Side-chain edits in a minibinder against a polyketide cyclase family protein

The target is a gammaproteobacterial protein of the polyketide cyclase / dehydrase and lipid transport family: MTRMQHQIEIEGKPVDVLAYASTVTRWPEWHPSSLKIDGPAGALHAGARFEEDIRAGGRDGHLRWRVDEYLPGRRWSARAAGDNGLSLKLIYECAAEGNGTRFIRTLEYQFSGLALRFANLLLLKGRIDLESAASMEALRVMAHRYLAAKGALT

The starting binder has 68 residues: MSEKIKKHIDEFIEGLKEIVKEYKIIKKSKNPKKELKQFIINLPIYLPLFIIVFIIKIIKEIKEELKQ

Folding the sequences together gives this model.
Amino acid sequence: MTRMQHQIEIEGKPVDVLAYASTVTRWPEWHPSSLKIDGPAGALHAGARFEEDIRAGGRDGHLRWRVDEYLPGRRWSARAAGDNGLSLKLIYECAAEGNGTRFIRTLEYQFSGLALRFANLLLLKGRIDLESAASMEALRVMAHRYLAAKGALT
Amino acid sequence: MSEKIKKHIDEFIEGLKEIVKEYKIIKKSKNPKKELKQFIINLPIYLPLFIIVFIIKIIKEIKEELKQ
């Protein structure tokens, strides 16, 4: 199992920042690996399902997601299944920090087959880690724009 | 019997193809020089392990077939 975690400070209230991040139809706005989402609009609650086309670490994939929990302003998590026995868990956590929000993203994934497990050790893990890190700055920028447009930053 | 051994051979070949694909992706990556360095460092570590796991699986299947 591969696990990685990234964090960033984002301007806005935790409830608003988490609501934006859990609005999965907007993931392509800030996550470089997210190409297309097929799912409900708005922040998704526990039990919601959605599908995603990705390109992560130079490899295309399709993920079928289910939201596990949504505690507004605190935590959002979901699980996915993909091709080649890929299983994935995503966890968002928020806490107030200064005048904004500390946003923490945890990604856990594994492949069931040896081929992609070794490819993951070679280069794929490192590429996904860099893409995940880059998504944090993009999230900060795009969340700010979204919340400013809705008048939620004041 | 021989189907299980053939399955392991197919998985090994697919693994080699995935390693070649990882190398090909380096050319299109954001940082090809860094990724090539990581590939050269990692391959001598993990490729022998991949081969050893394959050999162990083949030996295990041959032993199971000989028990009959």

The site centres on a helical, largely hydrophobic stretch of the target: L114, A115, L116, F118, A119 and L121 to L124, preceded by G113 in a loop. Target R127, in a helix, and R59, on a strand beside loop residues G57 and G58, add positive charge. The binder meets this surface with two helices.

All structures and effects on binding described here are computed predictions, not laboratory measurements. Each step makes one edit to the baseline, the best design so far.

What follows from F50G, in the binder's second helix? Predicted binding is much weaker, and the edit is dropped. F50 lies against target L114 and F118, whereas the glycine variant cannot be placed on the target with confidence. Glycine removes the whole aromatic side chain and tends to loosen a helix, so both lost packing and added flexibility may contribute.

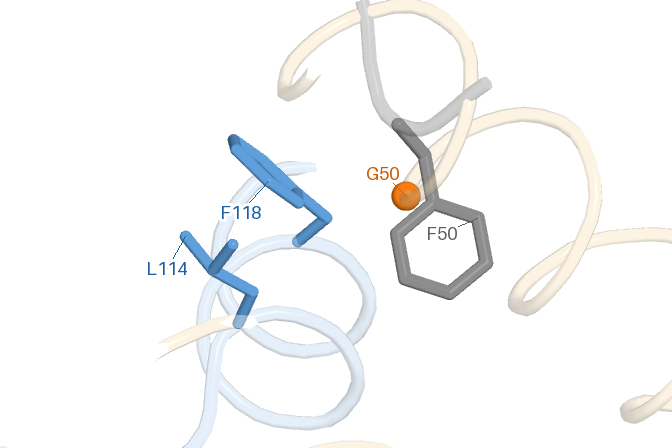
F50G beside target L114 and F118, with the old side chain in gray, the new one in orange and the target's residues in blue. The close-ups each come from a single predicted structure, whose polar contacts are dashed; the text follows the consensus of the predictions, so the two can differ.

How does Q38N, also in the second helix, compare with the baseline? It underperforms in silico, so Q38 stays. The glutamine rests against target L123, and with asparagine no reliable binding arrangement emerges. Asparagine keeps the amide but is one methylene shorter, which suggests that reach toward the leucine matters here.

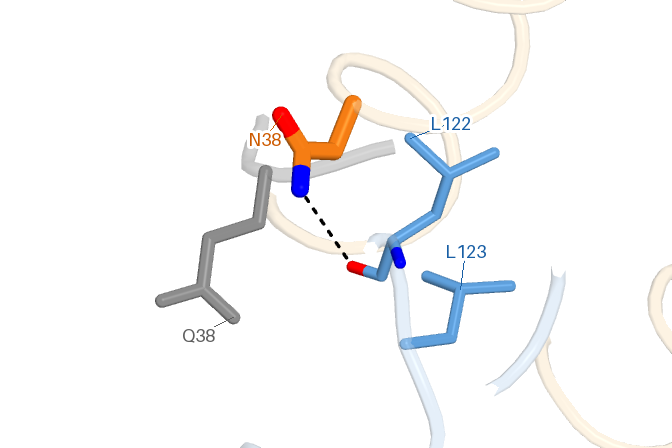
Q38N with target L122 and L123.

What does E22K do in the first helix? Predicted affinity falls sharply, and the baseline stands. Binder E22 forms salt bridges with target R59 and R127, makes a backbone hydrogen bond with R127 and touches A119 and L123. The variant's position on the target is uncertain. Lysine puts a positive charge where two arginines converge, probably turning attraction into repulsion.

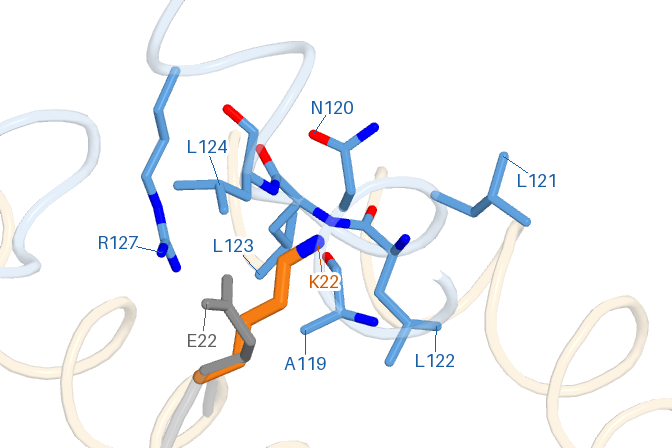
E22K, overlaid on the baseline's pose, with target A119 to L124 and R127.

What is the effect of Y46H, in the second helix? The variant is a far better predicted binder and becomes the baseline. Tyrosine contacts target L121 and L122, while the smaller histidine ring contacts F118 and L121. On the other helix, binder E11 now meets target L114 and hydrogen bonds to its backbone, and binder E18 reaches target A115. In exchange, E18 loses a backbone hydrogen bond with target R59, and binder E22 leaves target A119. The smaller ring may let the binder settle differently, so part of the benefit could arise away from the edit itself.

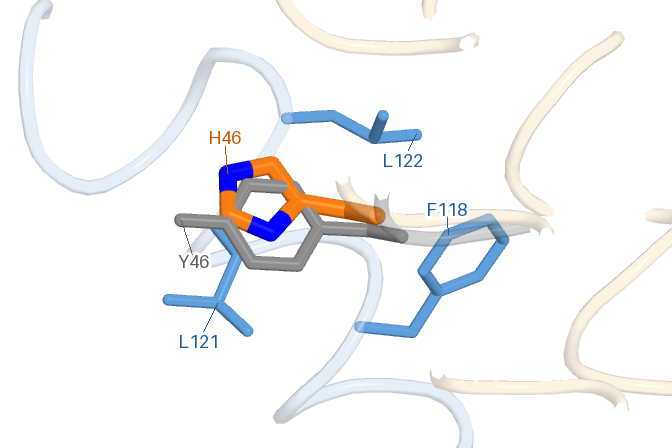
Y46H with target F118, L121 and L122.

How does the design fare with E22D, in the first helix? The predicted effect is strongly negative, and glutamate is retained. In this baseline E22 still bridges target R59 and R127, but the aspartate version has no dependable placement. The charge is unchanged, so the likely problem is length: one methylene less may leave the carboxylate unable to serve both arginines.

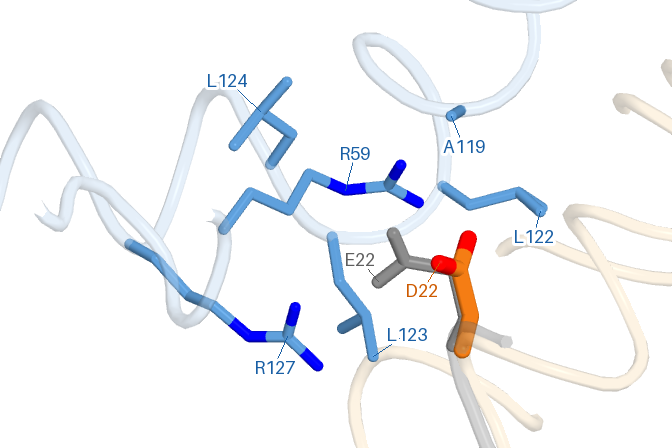
E22D, superimposed on the baseline's pose, with target R59, A119, L122 to L124 and R127.

What happens with E11Q, earlier in the first helix? Predicted binding is far weaker, and the edit is discarded. E11 sits against target L114 and hydrogen bonds to its backbone, whereas glutamine only grazes L114 and A115. Backbone NH groups at the start of a helix are good partners for a negative charge, so a neutral amide of similar size is plausibly a poor substitute.

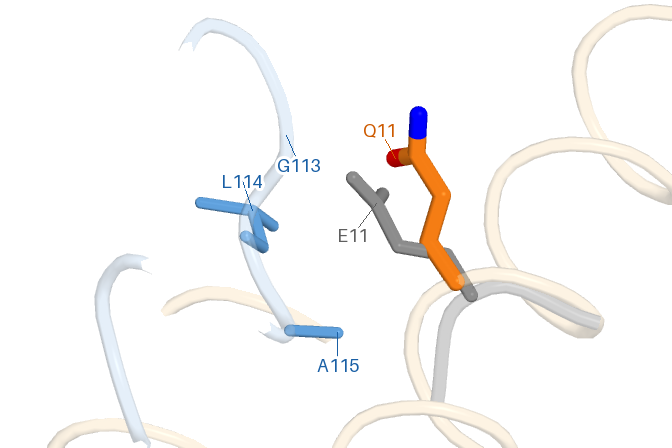
E11Q with target G113, L114 and A115.

What comes of E14R, a charge reversal in the first helix? Predicted affinity rises, and R14 joins H46 in the baseline. Old and new side chains alike make only glancing contact with target A115, so their own contacts do not explain the gain. Nearby, binder E11 adds a hydrogen bond to the backbone of target A115. Arginine, one turn from E11, might help position that glutamate.

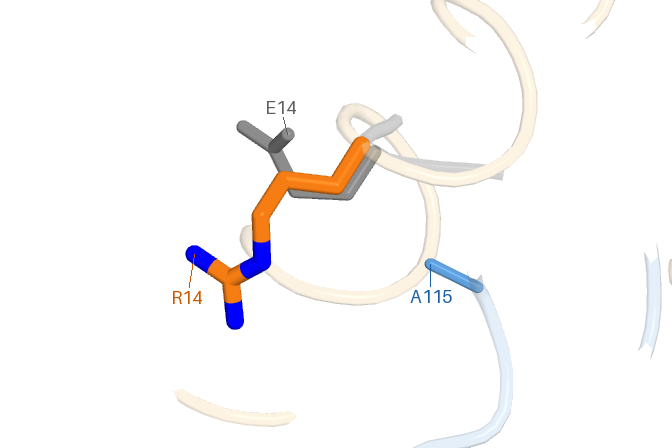
E14R with target A115.

With R14 in place, how does E22D fare? It again underperforms by a wide margin in silico, and E22 remains. Glutamate pairs with target R59 and R127, while aspartate leaves the complex poorly defined. The same result in two backgrounds supports the inference that this position needs reach as well as negative charge.

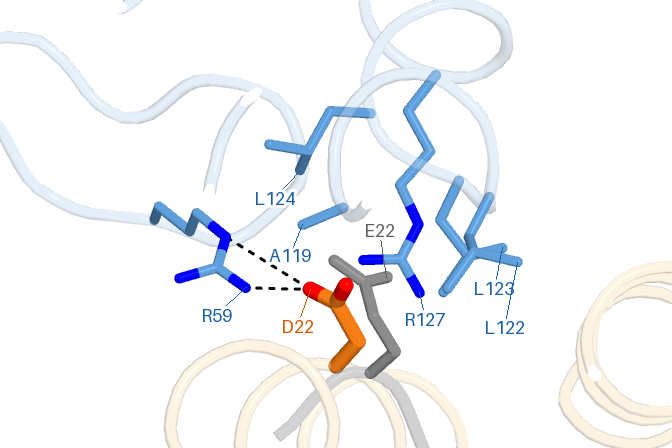
E22D with target R59, A119, L122 to L124 and R127.

What does E18N, in the first helix, do to the design? It gives a much poorer predicted binder and is not kept. E18 forms a salt bridge with target R59 and lies against A119. With asparagine, the prediction does not settle on a binding mode. A shorter, neutral side chain cannot make that salt bridge, and asparagine is also less suited to a helix; either could account for the loss.

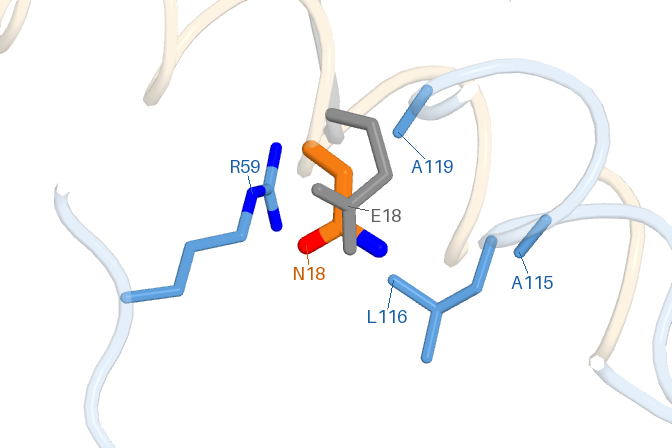
E18N, overlaid on the baseline's pose, with target R59, A115, L116 and A119.

What is the result of adding a methyl group to the first helix with G15A? Predicted affinity falls steeply, so glycine stays. G15 only brushes target A115 and F118, while alanine makes firmer contact with A115. Binder E22 regains its contact with target A119 and its backbone hydrogen bond with R127. However, binder E11 loses its hydrogen bond to target A115, binder E18 parts from target A119, and binder V53 from target L114. Even a methyl may be enough to shift closely approaching helices out of their favored fit.

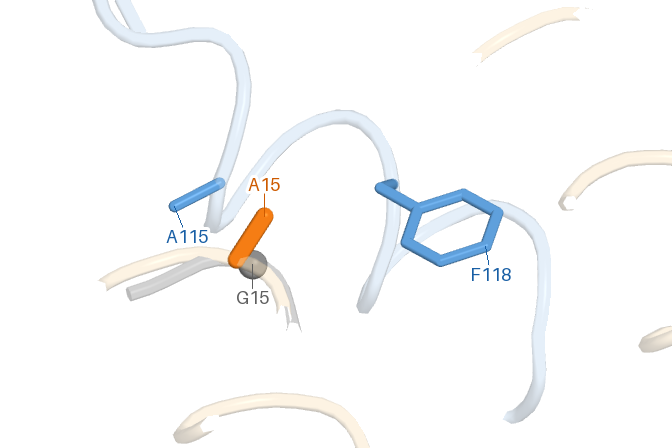
G15A with target A115 and F118.

How does I25R, late in the first helix, turn out? Its predicted effect is large and negative, leaving the baseline unchanged. Isoleucine nestles against target G58 and R127, and the arginine variant yields no trustworthy arrangement. A nonpolar side chain can lie along an arginine's hydrocarbon stem, whereas another positive charge is probably repelled by target R127 and nearby R59.

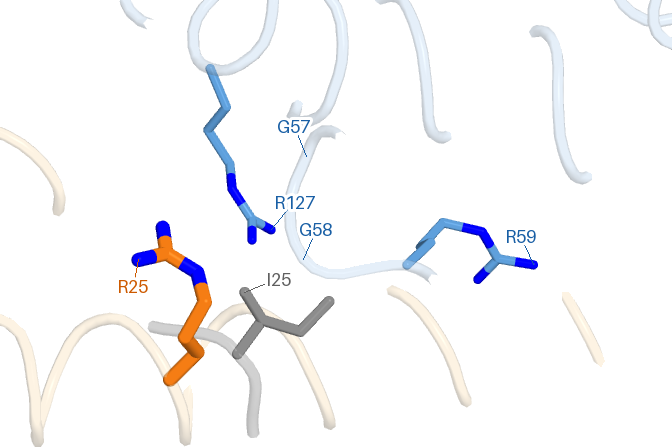
I25R with target G57, G58, R59 and R127.

What about H46L, in the second helix? Predicted binding is weaker, and histidine is kept. Leucine preserves the contacts with target F118 and L121 and adds L122. Binder I19 switches from target F118 to L122, and binder E18 trades target A119 for L116 and a backbone hydrogen bond with R59. Binder E11 loses its hydrogen bond to target A115. Both leucine and tyrosine at position 46 touch L122 and trail histidine, perhaps because they seat the binder in a way that suits E11 less well.

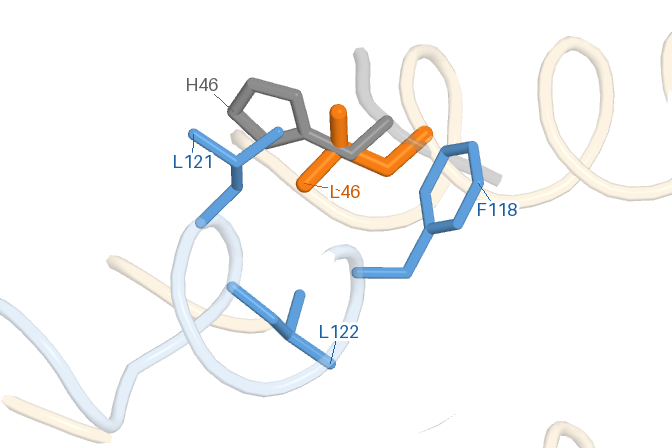
H46L with target F118, L121 and L122.

Where does F39L, in the second helix, leave the design? It outperforms the baseline in silico and is carried forward with R14 and H46. Phenylalanine contacts target L123, while leucine contacts L122 instead, and binder E22 now comes against L123. The smaller side chain remains hydrophobic and may fit among the target's leucines more easily, leaving room for E22.

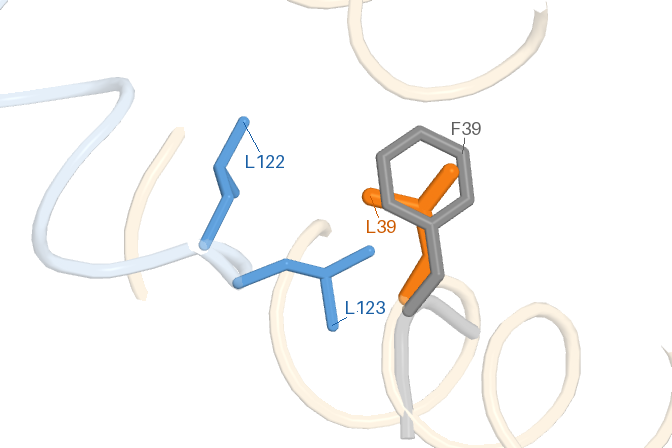
F39L with target L122 and L123.

What does the step to L47N, further along the second helix, bring? Predicted affinity drops a long way, and the edit is set aside. L47 lies against the ring of target F118, but the asparagine variant cannot be positioned reliably. A polar amide is costly to bury without hydrogen-bond partners, which probably makes it a poor match for this hydrophobic patch.

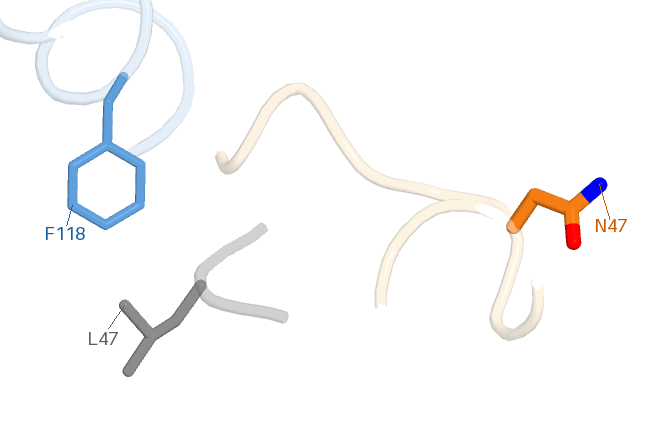
L47N, superimposed on the baseline's pose, with target F118.

How does R14Y, in the first helix, compare? It is a far poorer predicted binder, so R14 remains. Tyrosine presses against target A115, which arginine only skims. Binder E18 gains contact with target L116, and binder N42 hydrogen bonds to the backbone of target L121. Yet binder E11 and E18 both lose their packing against A115, and E11 also loses its hydrogen bond there. The ring appears to gain its contact at its neighbors' expense.

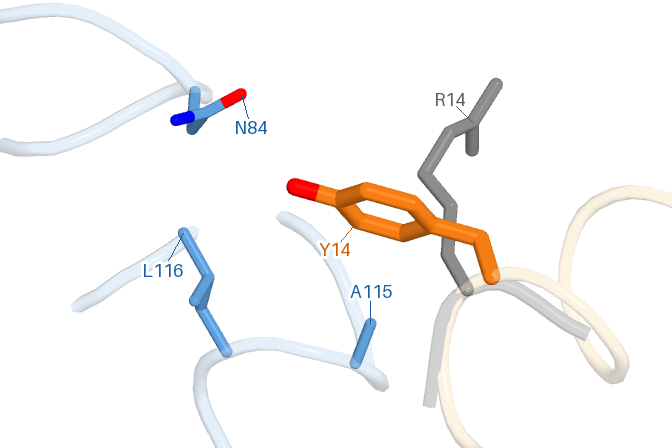
R14Y with target N84, A115 and L116.

What happens when G15L is made in the first helix? Predicted binding is much weaker, and the baseline holds. Where glycine hardly meets the target, leucine contacts A115, F118 and A119. Binder R14 closes on target A115, and binder E18 gains target L116 and a backbone hydrogen bond with R59. Meanwhile, binder E11 loses its hydrogen bond to target L114, E18 leaves A115, and binder I19 leaves F118. As with alanine, added bulk seems to displace the surrounding interactions.

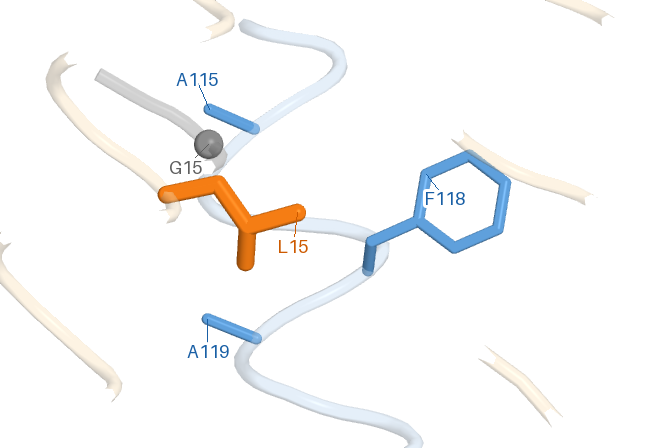
G15L with target A115, F118 and A119.

The best design overall carries E14R, F39L and Y46H. It is a far better predicted binder than the start, and its interface is modelled with confidence.

Its sequence is: MSEKIKKHIDEFIRGLKEIVKEYKIIKKSKNPKKELKQLIINLPIHLPLFIIVFIIKIIKEIKEELKQ

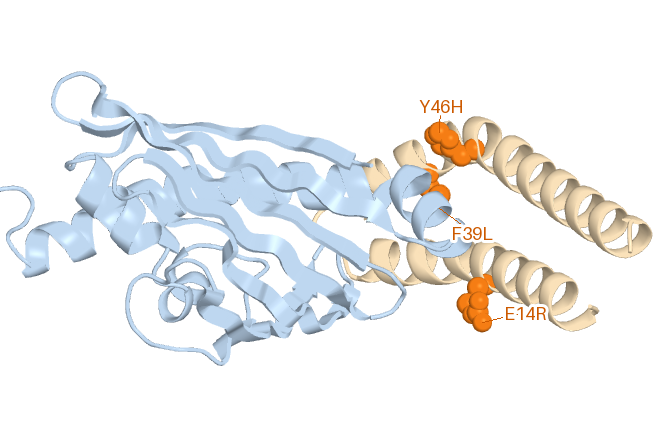
The final complex, with the target in pale blue, the binder in pale orange and the side chains that differ from the start as orange spheres.

On the binder's first helix, the predictions favor glutamates at positions 11, 18 and 22. E11 hydrogen bonds to the backbone of target L114 and A115, E18 pairs with target R59, and E22 spans target R59 and R127. They also favor glycine at 15, isoleucine at 25 and arginine at 14, although that arginine makes little direct contact.

On the second helix, the predictions favor hydrophobic cover for target L114 and F118, with F50 meeting both and L47 meeting F118. Histidine at 46 and leucine at 39 are preferred to the larger starting rings, and glutamine at 38 reaches target L123.

The changes to avoid, by these predictions, are positive charge at binder positions 22 or 25, shorter side chains at 22 or 38, neutral amides at 11 or 18, and loss of hydrophobic bulk at 47 or 50. Alanine or leucine at 15, tyrosine at 14 and leucine at 46 each add local contact yet lower predicted affinity, so a new contact is best judged together with what it displaces.